The surface this antibody Fv covers on its target, an anti-sigma factor antagonist, is a stretch of helix and neighbouring loops, where isoleucines and a tryptophan lie among polar and charged side chains. Every structure here is computed, and every statement about binding is inferred from those models rather than measured.

Target sequence: MKIKEKIVDHIAVLTLSGKMMGGPETTALHDHIKGLIQDGIKKVVIDLGEVKWMNSSGMGVLMACMTTLSNEGGKLVLARVSEKVNSLLIITQLIKVFETYETVDRAVAALKE

Starting design: VH: QVQLQESGPGLVKPSETLSLTCTVSGFLDDDYDYHWVRQAPGKGLEWLGVILVEGLARYNTPFTSRLTISVDTSKNQFSLKLSSVTAADTAVYYCARASGQGLDHWGQGTLVTVSS VL: EIVLTQSPDFQSVTPKEKVTITCRASQSVRNYLHWYQQKPDQSPKLLIKHASTLLSGIPSRFSGSGSGTDFTLTINSLEAEDAATYYCQQGHLLPFTFGQGTKLEIK

Modelled complex:
């Protein structure tokens, strides 16, 4: 799993690619979020459009990232959620917890408010 | 094309455990989630629960105390156990799969009758 | 839980006519509403996913529309093999739920 970062108006857009299976490469996302908080960036878009696979453990890492940001007064939203990832959100009962957007631009706009 | 087939006893005594297995052709595909649905004679469809290949299961509320869904990837199977059955559990039981969309493949169904 | 109410419960229809079946949800299911056909002594068959997306191999006379709480299944020119019971199902929130079914007969 690879992370590409872009900063837009103090909002971090993290484009993920590959697999999110809850292993060390997936937990590196959480460490990346902690680093952003230390740099004063607390609004994050997770762009899932290039994630080929995710399991429930990978979803757990997303939850941990959201909780860490929320505890610091920040916010995490998801963009470009596939049908498979959406099904996983439903089955893990996280569909009501995460805010999801069809595009990165819509997700960024939502966080500027 | 994937095929699903239910197997298990067609007759179960009251208070005992109903046990069914669904065998999936090929392999249990991580891109899909696997469901149990039942239909009492002359009635509509009732969703029972879902399991992911990694073993996470969710159950319809009335069944949370009696229903267990499990998966065995080495056998390409997922299973249903429903404890403490009564005549109200008499139904055709279907296994099915989905990929975040409706249930796109179904087994043929197996009738389970709960009777003395 | 989300209750799905179909209308009508039963309809007797002449071949070649247009058939409309409705499904109303007790709260929004967005577009996570699916339609199934079940012929006597057969398993349900998925016809339409996400309100309007026709599955591969399903005849084009079937169509679906709607979002939120109000959904419609349409058969534009009914054929004899379409005699079946039709169910809507929501996949938006657990537990997944089905409508009570609509039985179509051919006159």
């Amino acid at each position: 799993m690879k992370i590409k970062e872009k900063i837009v108006d103090h909002i971090a857009v993290l484009t993920l690619s590959g697999k999110m299976m809850g292993g060390p490469e997936t937990t590196a996302l959480h460490d990346h979020i902690k680093g952003l908080i230390q740099d004063g960036i607390k609004k994050v878009v997770i762009d899932l459009g290039e994630v080929k696979w995710m399991n429930s453990s990978g979803m757990g890492v997303l939850m941990a990232c959201m909780t860490t940001l929320s505890n610091e007064g920040g916010k995490l939203v998801l963009a470009r959620v596939s049908e498979k990832v959406n099904s996983l959100l439903i089955i893990t009962q996280l569909i009501k917890v995460f805010e999801t957007y069809e595009t990165v631009d819509r997700a960024v706009a939502a966080l500027k408010e | 094309q994937v095929q699903l087939q239910e197997s298990g006893p067609g007759l179960v005594k009251p208070s005992e455990t109903l046990s069914l297995t669904c065998t999936v052709s090929g392999f249990l595909d991580d891109d899909y989630d696997y469901h149990w649905v039942r239909q009492a004679p002359g009635k509509g469809l009732e969703w029972l629960g879902v399991i992911l290949v990694e073993g996470l299961a969710r159950y319809n509320t009335p069944f949370t105390s009696r229903l267990t869904i499990s998966v065995d990837t080495s056998k390409n199977q997922f299973s249903l156990k429903l404890s403490s059955v009564t005549a109200a559990d008499t139904a055709v039981y279907y296994c099915a799969r989905a990929s975040g969309q409706g249930l796109d493949h179904w087994g043929q169904g197996t009738l389970v009758t709960v009777s003395s | 839980e989300i209750v799905l109410t179909q209308s009508p419960d039963f309809q007797s229809v002449t071949p070649k006519e247009k058939v409309t079946i409705t499904c109303r949800a007790s709260q929004s299911v967005r577009n996570y509403l699916h339609w199934y056909q079940q012929k006597p002594d057969q398993s349900p068959k998925l016809l339409i996913k996400h309100a309007s997306t026709l599955l591969s191999g399903i005849p084009s006379r079937f169509s679906g529309s709607g979002s939120g709480t109000d959904f419609t299944l349409t058969i534009n020119s009914l054929e004899a093999e379409d005699a079946a019971t039709y169910y809507c199902q929501q996949g938006h929130l657990l537990p997944f739920t089905f409508g009570q079914g609509t039985k179509l007969e051919i006159k």

Numbering is sequential along each chain. Binder residues are marked VH or VL, and unmarked residues belong to the target. Each step modifies the parent, the best design so far.

What happens with VH L52->Y and VH E54->S, both in CDR-H2?

Result: Predicted affinity decreases sharply, and the parent stays. In the parent, VH L52 rests against I91 and VH E54 hydrogen-bonds to the S56 backbone. The variant cannot be placed reliably on the target, so its contacts are unknown.

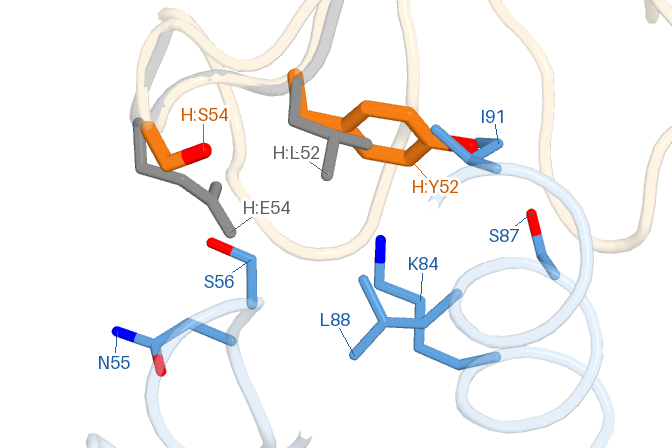
VH L52->Y and VH E54->S laid onto the parent's pose near S56 and I91, with old side chains gray, new ones orange and target residues blue. The close-ups each come from a single predicted structure, whose polar contacts are dashed; the text counts only contacts that most of the models share.

How does the design respond to VH G102->A in CDR-H3 and VL Y32->R in CDR-L1?

Result: Predicted affinity increases, and both substitutions are kept. The tyrosine's hydrogen bond to N86 gives way to a salt bridge between the arginine and E83, while VH Q101 shifts from E83 to S87. VH 102 makes no steady contact in either form. Charge pairing may help, but so might a stiffer loop.

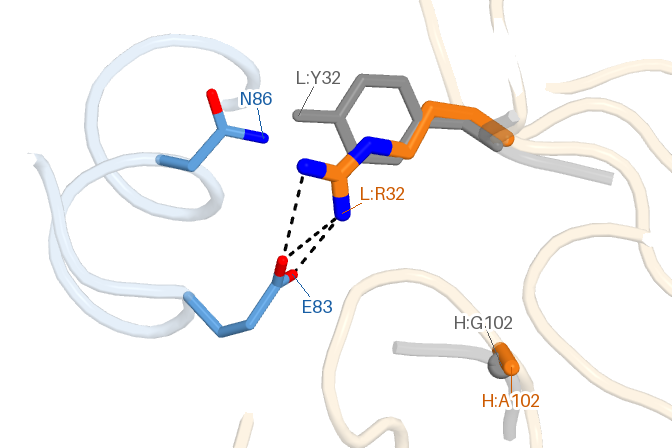
VL Y32->R and VH G102->A, with E83 and N86.

What follows from VH Q101->S together with VL H92->V in CDR-L3?

Result: A large decrease in predicted affinity rules the pair out. The glutamine hydrogen-bonds to S87 and lies against I90, whereas the shorter serine only grazes S87. VL 92 stays marginal, and a new bond from the VH G100 backbone to S87 apparently does not compensate.

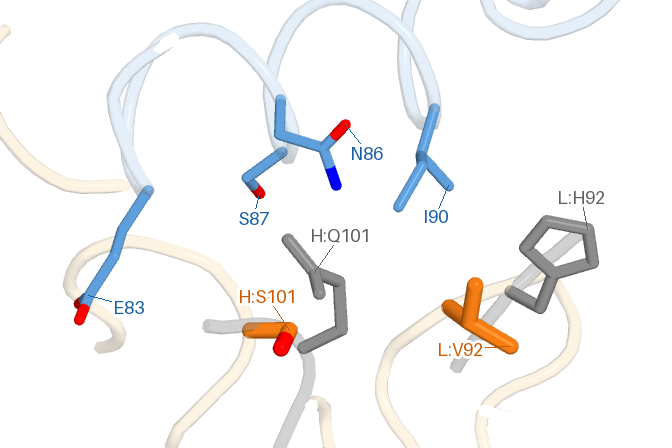
VH Q101->S and VL H92->V, with S87 and I90.

What if VH E54->S is paired with VL R32->N?

Result: Predicted affinity decreases, so neither is kept. Serine loses the glutamate's hydrogen bonds to the backbone and side chain of S56. The neutral asparagine gives up the E83 salt bridge and just brushes N86. Either loss could contribute.

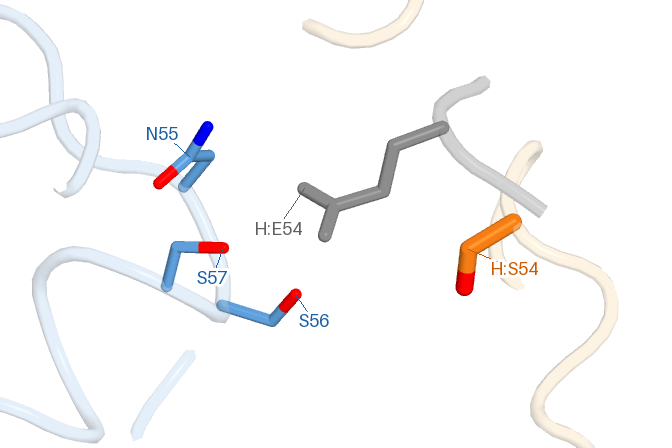
VH E54->S beside N55, S56 and S57.

How do VH Q101->D and VL R32->K fare?

Result: The pair brings a steep decrease in predicted affinity and is dropped. Aspartate loses the glutamine's hold on S87 and I90, and lysine, though still positive, does not reproduce the bridge to E83. Both merely skim N86, so keeping a charge need not keep a contact.

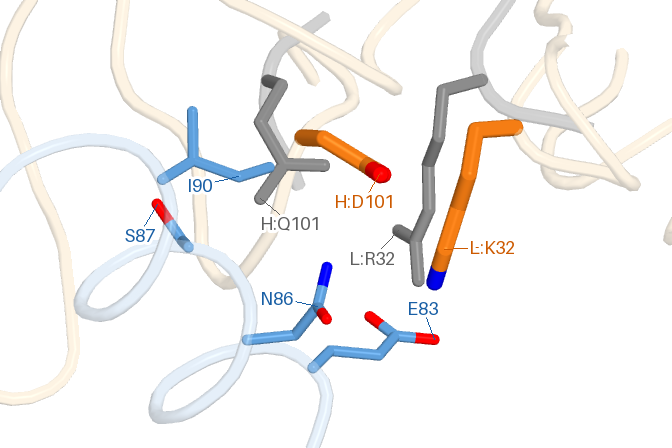
VH Q101->D and VL R32->K, with E83, N86, S87 and I90.

What comes of VH R58->Y in CDR-H2 and VL F96->L in CDR-L3?

Result: Predicted affinity decreases, and the parent stands. Tyrosine leans on Q93 but lacks the arginine's hydrogen bond to the I91 backbone, while the smaller leucine loses the phenylalanine's contact with I90. Poorer engagement of these two isoleucines is a plausible cause.

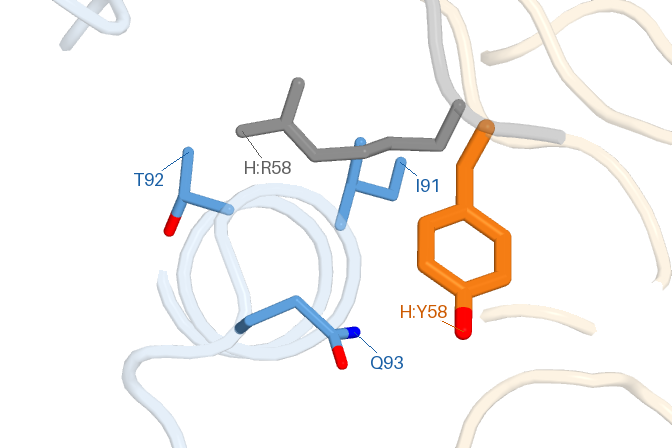
VH R58->Y near I91, T92 and Q93.

What is the effect of VH D33->E in CDR-H1 with VL H92->Q?

Result: This step increases predicted affinity and supplies the new parent. VH 33 goes from resting on I91 to glancing contacts with K84, S87 and I91, and VL 92 remains at the fringe of I90 and I95. VL L94 trades I90 for Q93. These contacts do not explain the gain.

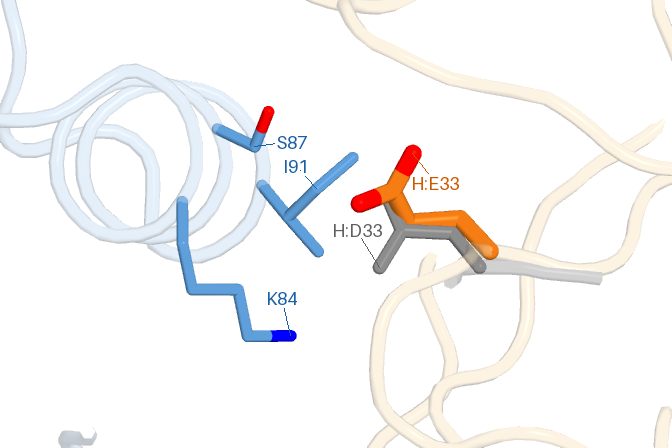
VH D33->E, with K84, S87 and I91.

Where do VH R58->N and VL Q92->L lead?

Result: Predicted affinity increases, and both carry forward. Asparagine keeps the hydrogen bond to the I91 backbone and adds one to Q93, suggesting that a compact amide suits this spot. The leucine, like the glutamine, hardly meets I90 and I95. Elsewhere VH D31 settles against W53, VH E33 against I91, and VL Q27 bonds to K96, so the benefit may be distributed.

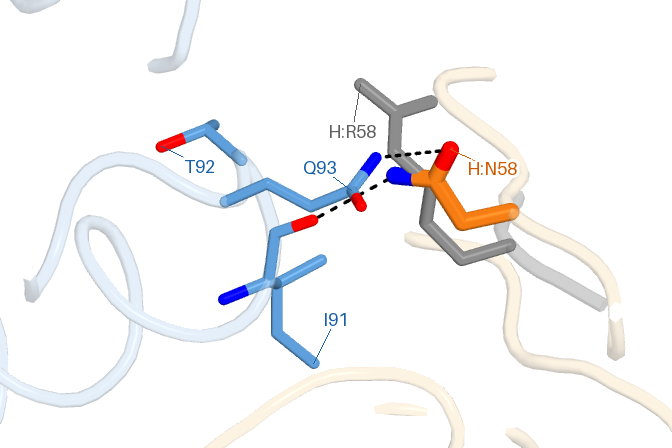
VH R58->N near I91, T92 and Q93.

What about VH D31->I in CDR-H1 with VL L92->N?

Result: A decrease in predicted affinity leaves the parent in place. Isoleucine lies against W53 as the aspartate does, and VL 92 stays peripheral. The bond from VL Q27 to K96 disappears while VL R30 gains one to N86, an exchange that offers no clear explanation.

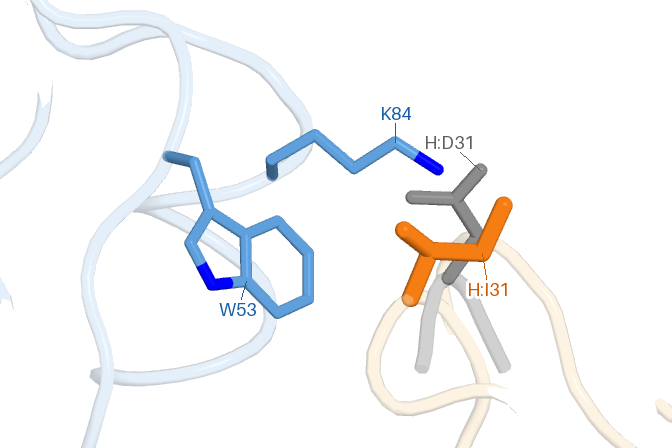
VH D31->I, with W53 and K84.

How does the interface take VH E54->D and, in CDR-H3, VH S99->D?

Result: Predicted affinity is essentially unchanged, and the parent is retained. The shorter acid still hydrogen-bonds to the backbone and side chain of S56, which suggests that the carboxylate matters more than its reach. VH 99 has no lasting target contact either way.

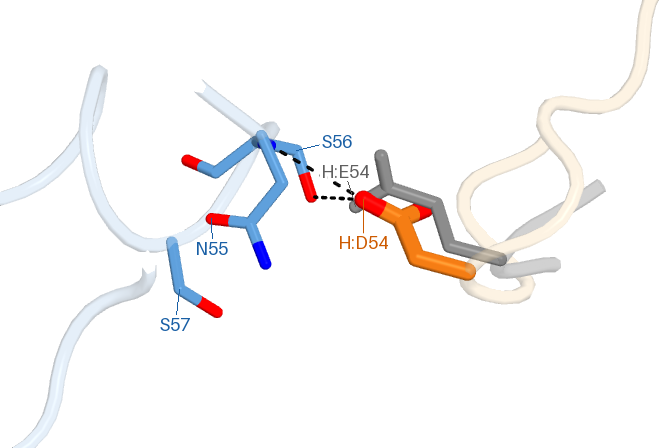
VH E54->D beside N55, S56 and S57.

What do VH Q101->V and, in CDR-L3, VL G91->D do together?

Result: They decrease predicted affinity and are discarded. Valine here loses the glutamine's contacts with S87 and I90. The aspartate, like the glycine, only grazes I90, but a charge beside that nonpolar side chain may be costly.

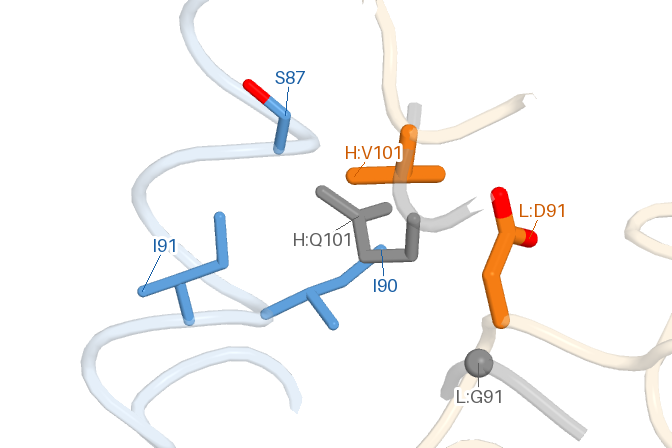
VH Q101->V and VL G91->D, with S87, I90 and I91.

What happens when VL R32->Y accompanies VL L92->G?

Result: Predicted affinity decreases, so the parent continues. Tyrosine stays against I90 but replaces the E83 salt bridge with a hydrogen bond to N86, and VL F96 loses contact with I91. Glycine remains marginal to I90 and I95, though it could loosen CDR-L3.

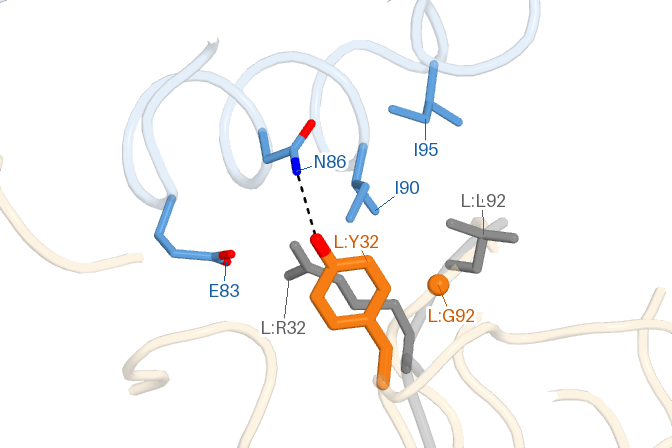
VL R32->Y and VL L92->G, with E83, N86, I90 and I95.

How does VH E54->D fare alongside VL R30->S in CDR-L1?

Result: Predicted affinity holds about level, and neither is adopted. Aspartate again preserves the hydrogen bonds to S56. Serine gives up only the arginine's faint touch on I95, which seems to matter little.

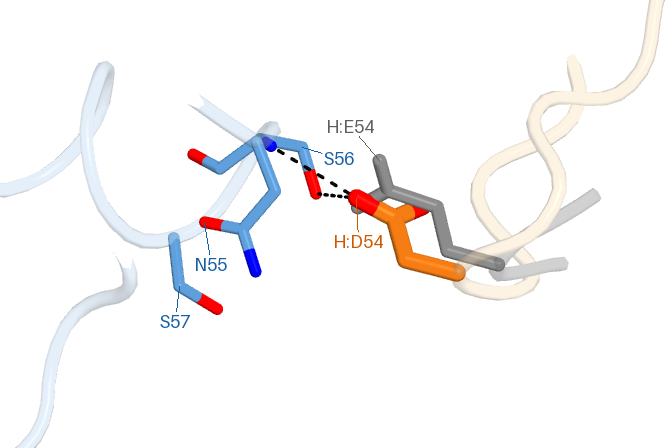
VH E54->D, with N55, S56 and S57.

What follows from VL R32->S with VL L94->V in CDR-L3?

Result: There is little change in predicted affinity, and the parent stays. Serine loses both the E83 salt bridge and the contact with I90, while valine keeps Q93 but no longer reaches I91. The contacts do not explain this tolerance, but the bridge appears dispensable here.

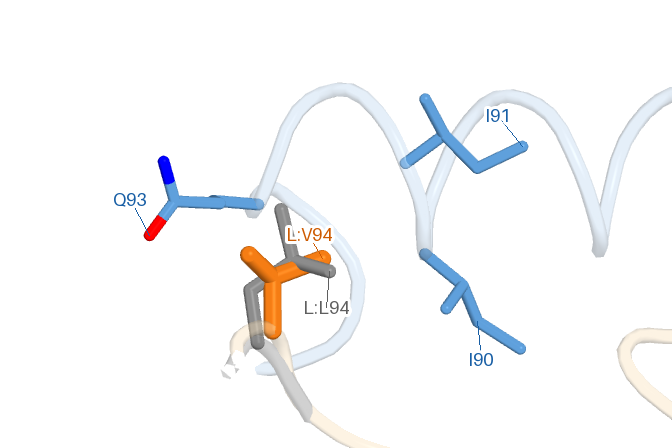
VL L94->V near I90, I91 and Q93.

What if VH L52->Y comes with VL Q27->W in CDR-L1?

Result: Predicted affinity decreases greatly, and the pair is rejected. The parent's leucine sits against I91 and its glutamine bonds to K96, but the variant has no dependable modelled position. Both steps with this tyrosine end that way, hinting that the ring is too bulky, although neither tests it alone.

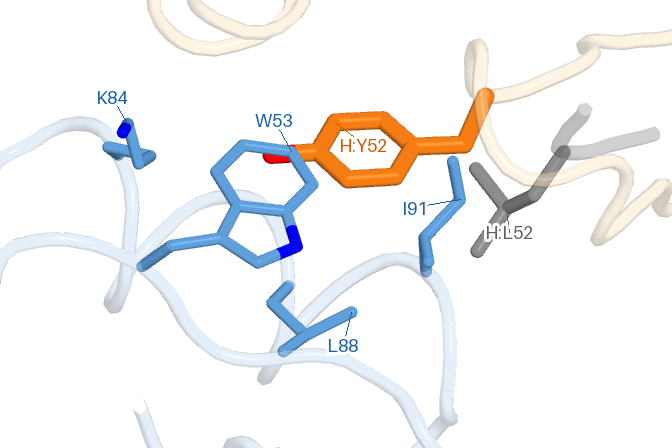
VH L52->Y among W53, K84, L88 and I91.

And what of VH L52->S with VL L93->D in CDR-L3?

Result: The decrease in predicted affinity is large, and the parent remains. Aspartate turns a packing contact with K96 into a salt bridge, but serine only skims K84, L88 and I91. VH D31 also loses W53, and VH E54 its bonds to S56. The leucine may therefore help seat the surrounding VH loops.

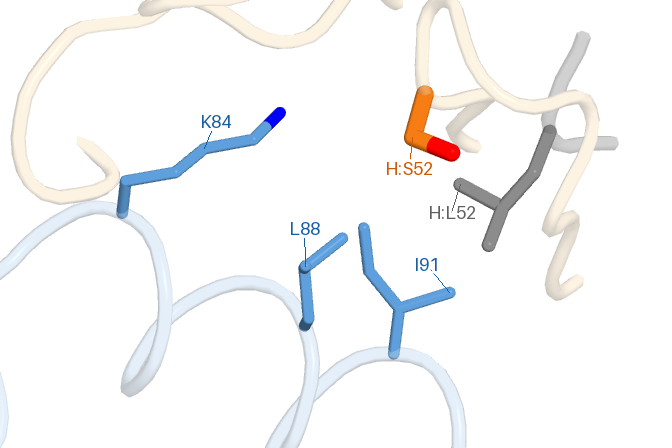
VH L52->S, with K84, L88 and I91.

How do VH Q101->V and VL R32->Y behave in combination?

Result: Predicted affinity stays about the same, and the parent is kept. The hydrogen bond to S87 and the bridge to E83 go, but valine now lies against S87 and I90, tyrosine covers I90, and VH E33 gains a salt bridge to K84. The earlier decreases with these substitutions may thus reflect their partners, VL G91->D and VL L92->G, or the new contacts may compensate here.

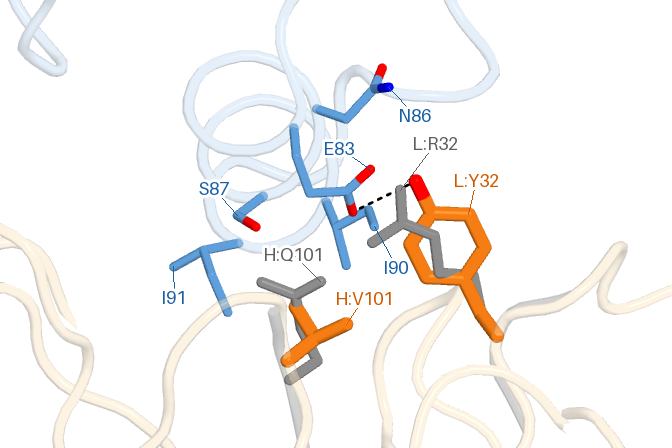
VH Q101->V and VL R32->Y, with E83, S87 and I90.

What comes of VH V50->T in CDR-H2 and VH G100->S in CDR-H3?

Result: Predicted affinity scarcely moves, so neither carries forward. Threonine, similar in shape to valine, keeps the contact with I91. Serine hydrogen-bonds to E83, which the glycine hardly reaches, but such a bond may do little more than replace one to water.

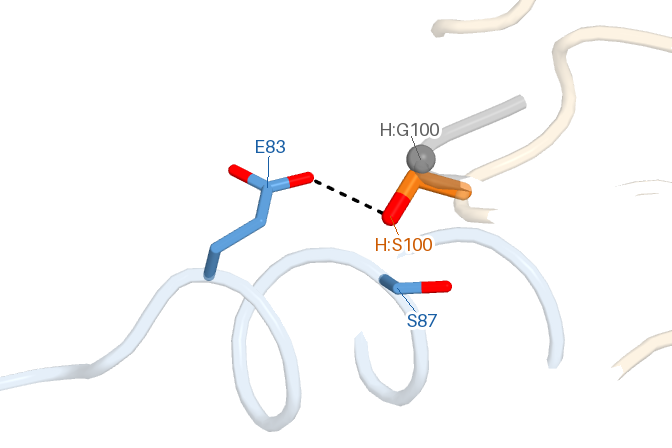
VH G100->S beside E83 and S87.

The best design overall carries VH D33->E, VH R58->N, VH G102->A, VL Y32->R and VL H92->L, the last by way of glutamine. Its predicted affinity is far higher than that of the start, and its interface is modelled with moderate confidence.

Final design: VH: QVQLQESGPGLVKPSETLSLTCTVSGFLDDDYEYHWVRQAPGKGLEWLGVILVEGLANYNTPFTSRLTISVDTSKNQFSLKLSSVTAADTAVYYCARASGQALDHWGQGTLVTVSS VL: EIVLTQSPDFQSVTPKEKVTITCRASQSVRNRLHWYQQKPDQSPKLLIKHASTLLSGIPSRFSGSGSGTDFTLTINSLEAEDAATYYCQQGLLLPFTFGQGTKLEIK

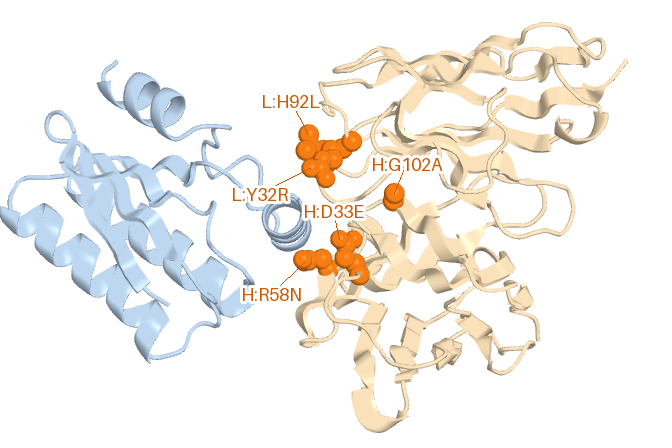
The whole final complex, with the target pale blue, the binder pale orange and side chains that differ from the start as orange spheres.

The predictions favor a binder that surrounds I90 and I91 with nonpolar side chains, notably a leucine at VH 52 and a phenylalanine at VL 96, supported by a valine or threonine at VH 50. Around that core they favor an acid of either length at VH 54 for S56, and an asparagine at VH 58 for Q93 and the I91 backbone. VH 101 does best when it reaches S87 and I90, as glutamine does and valine sometimes can. Arginine at VL 32 pairs with E83, although serine and tyrosine are tolerated in some combinations.

Because the substitutions come in pairs, these preferences remain inferences. The models argue against tyrosine or serine at VH 52, serine or aspartate at VH 101, and possibly a charge at VL 91 or glycine or asparagine at VL 92. Above all, they disfavor giving up the snug fit of VH 52 against I91, even when new salt bridges form elsewhere.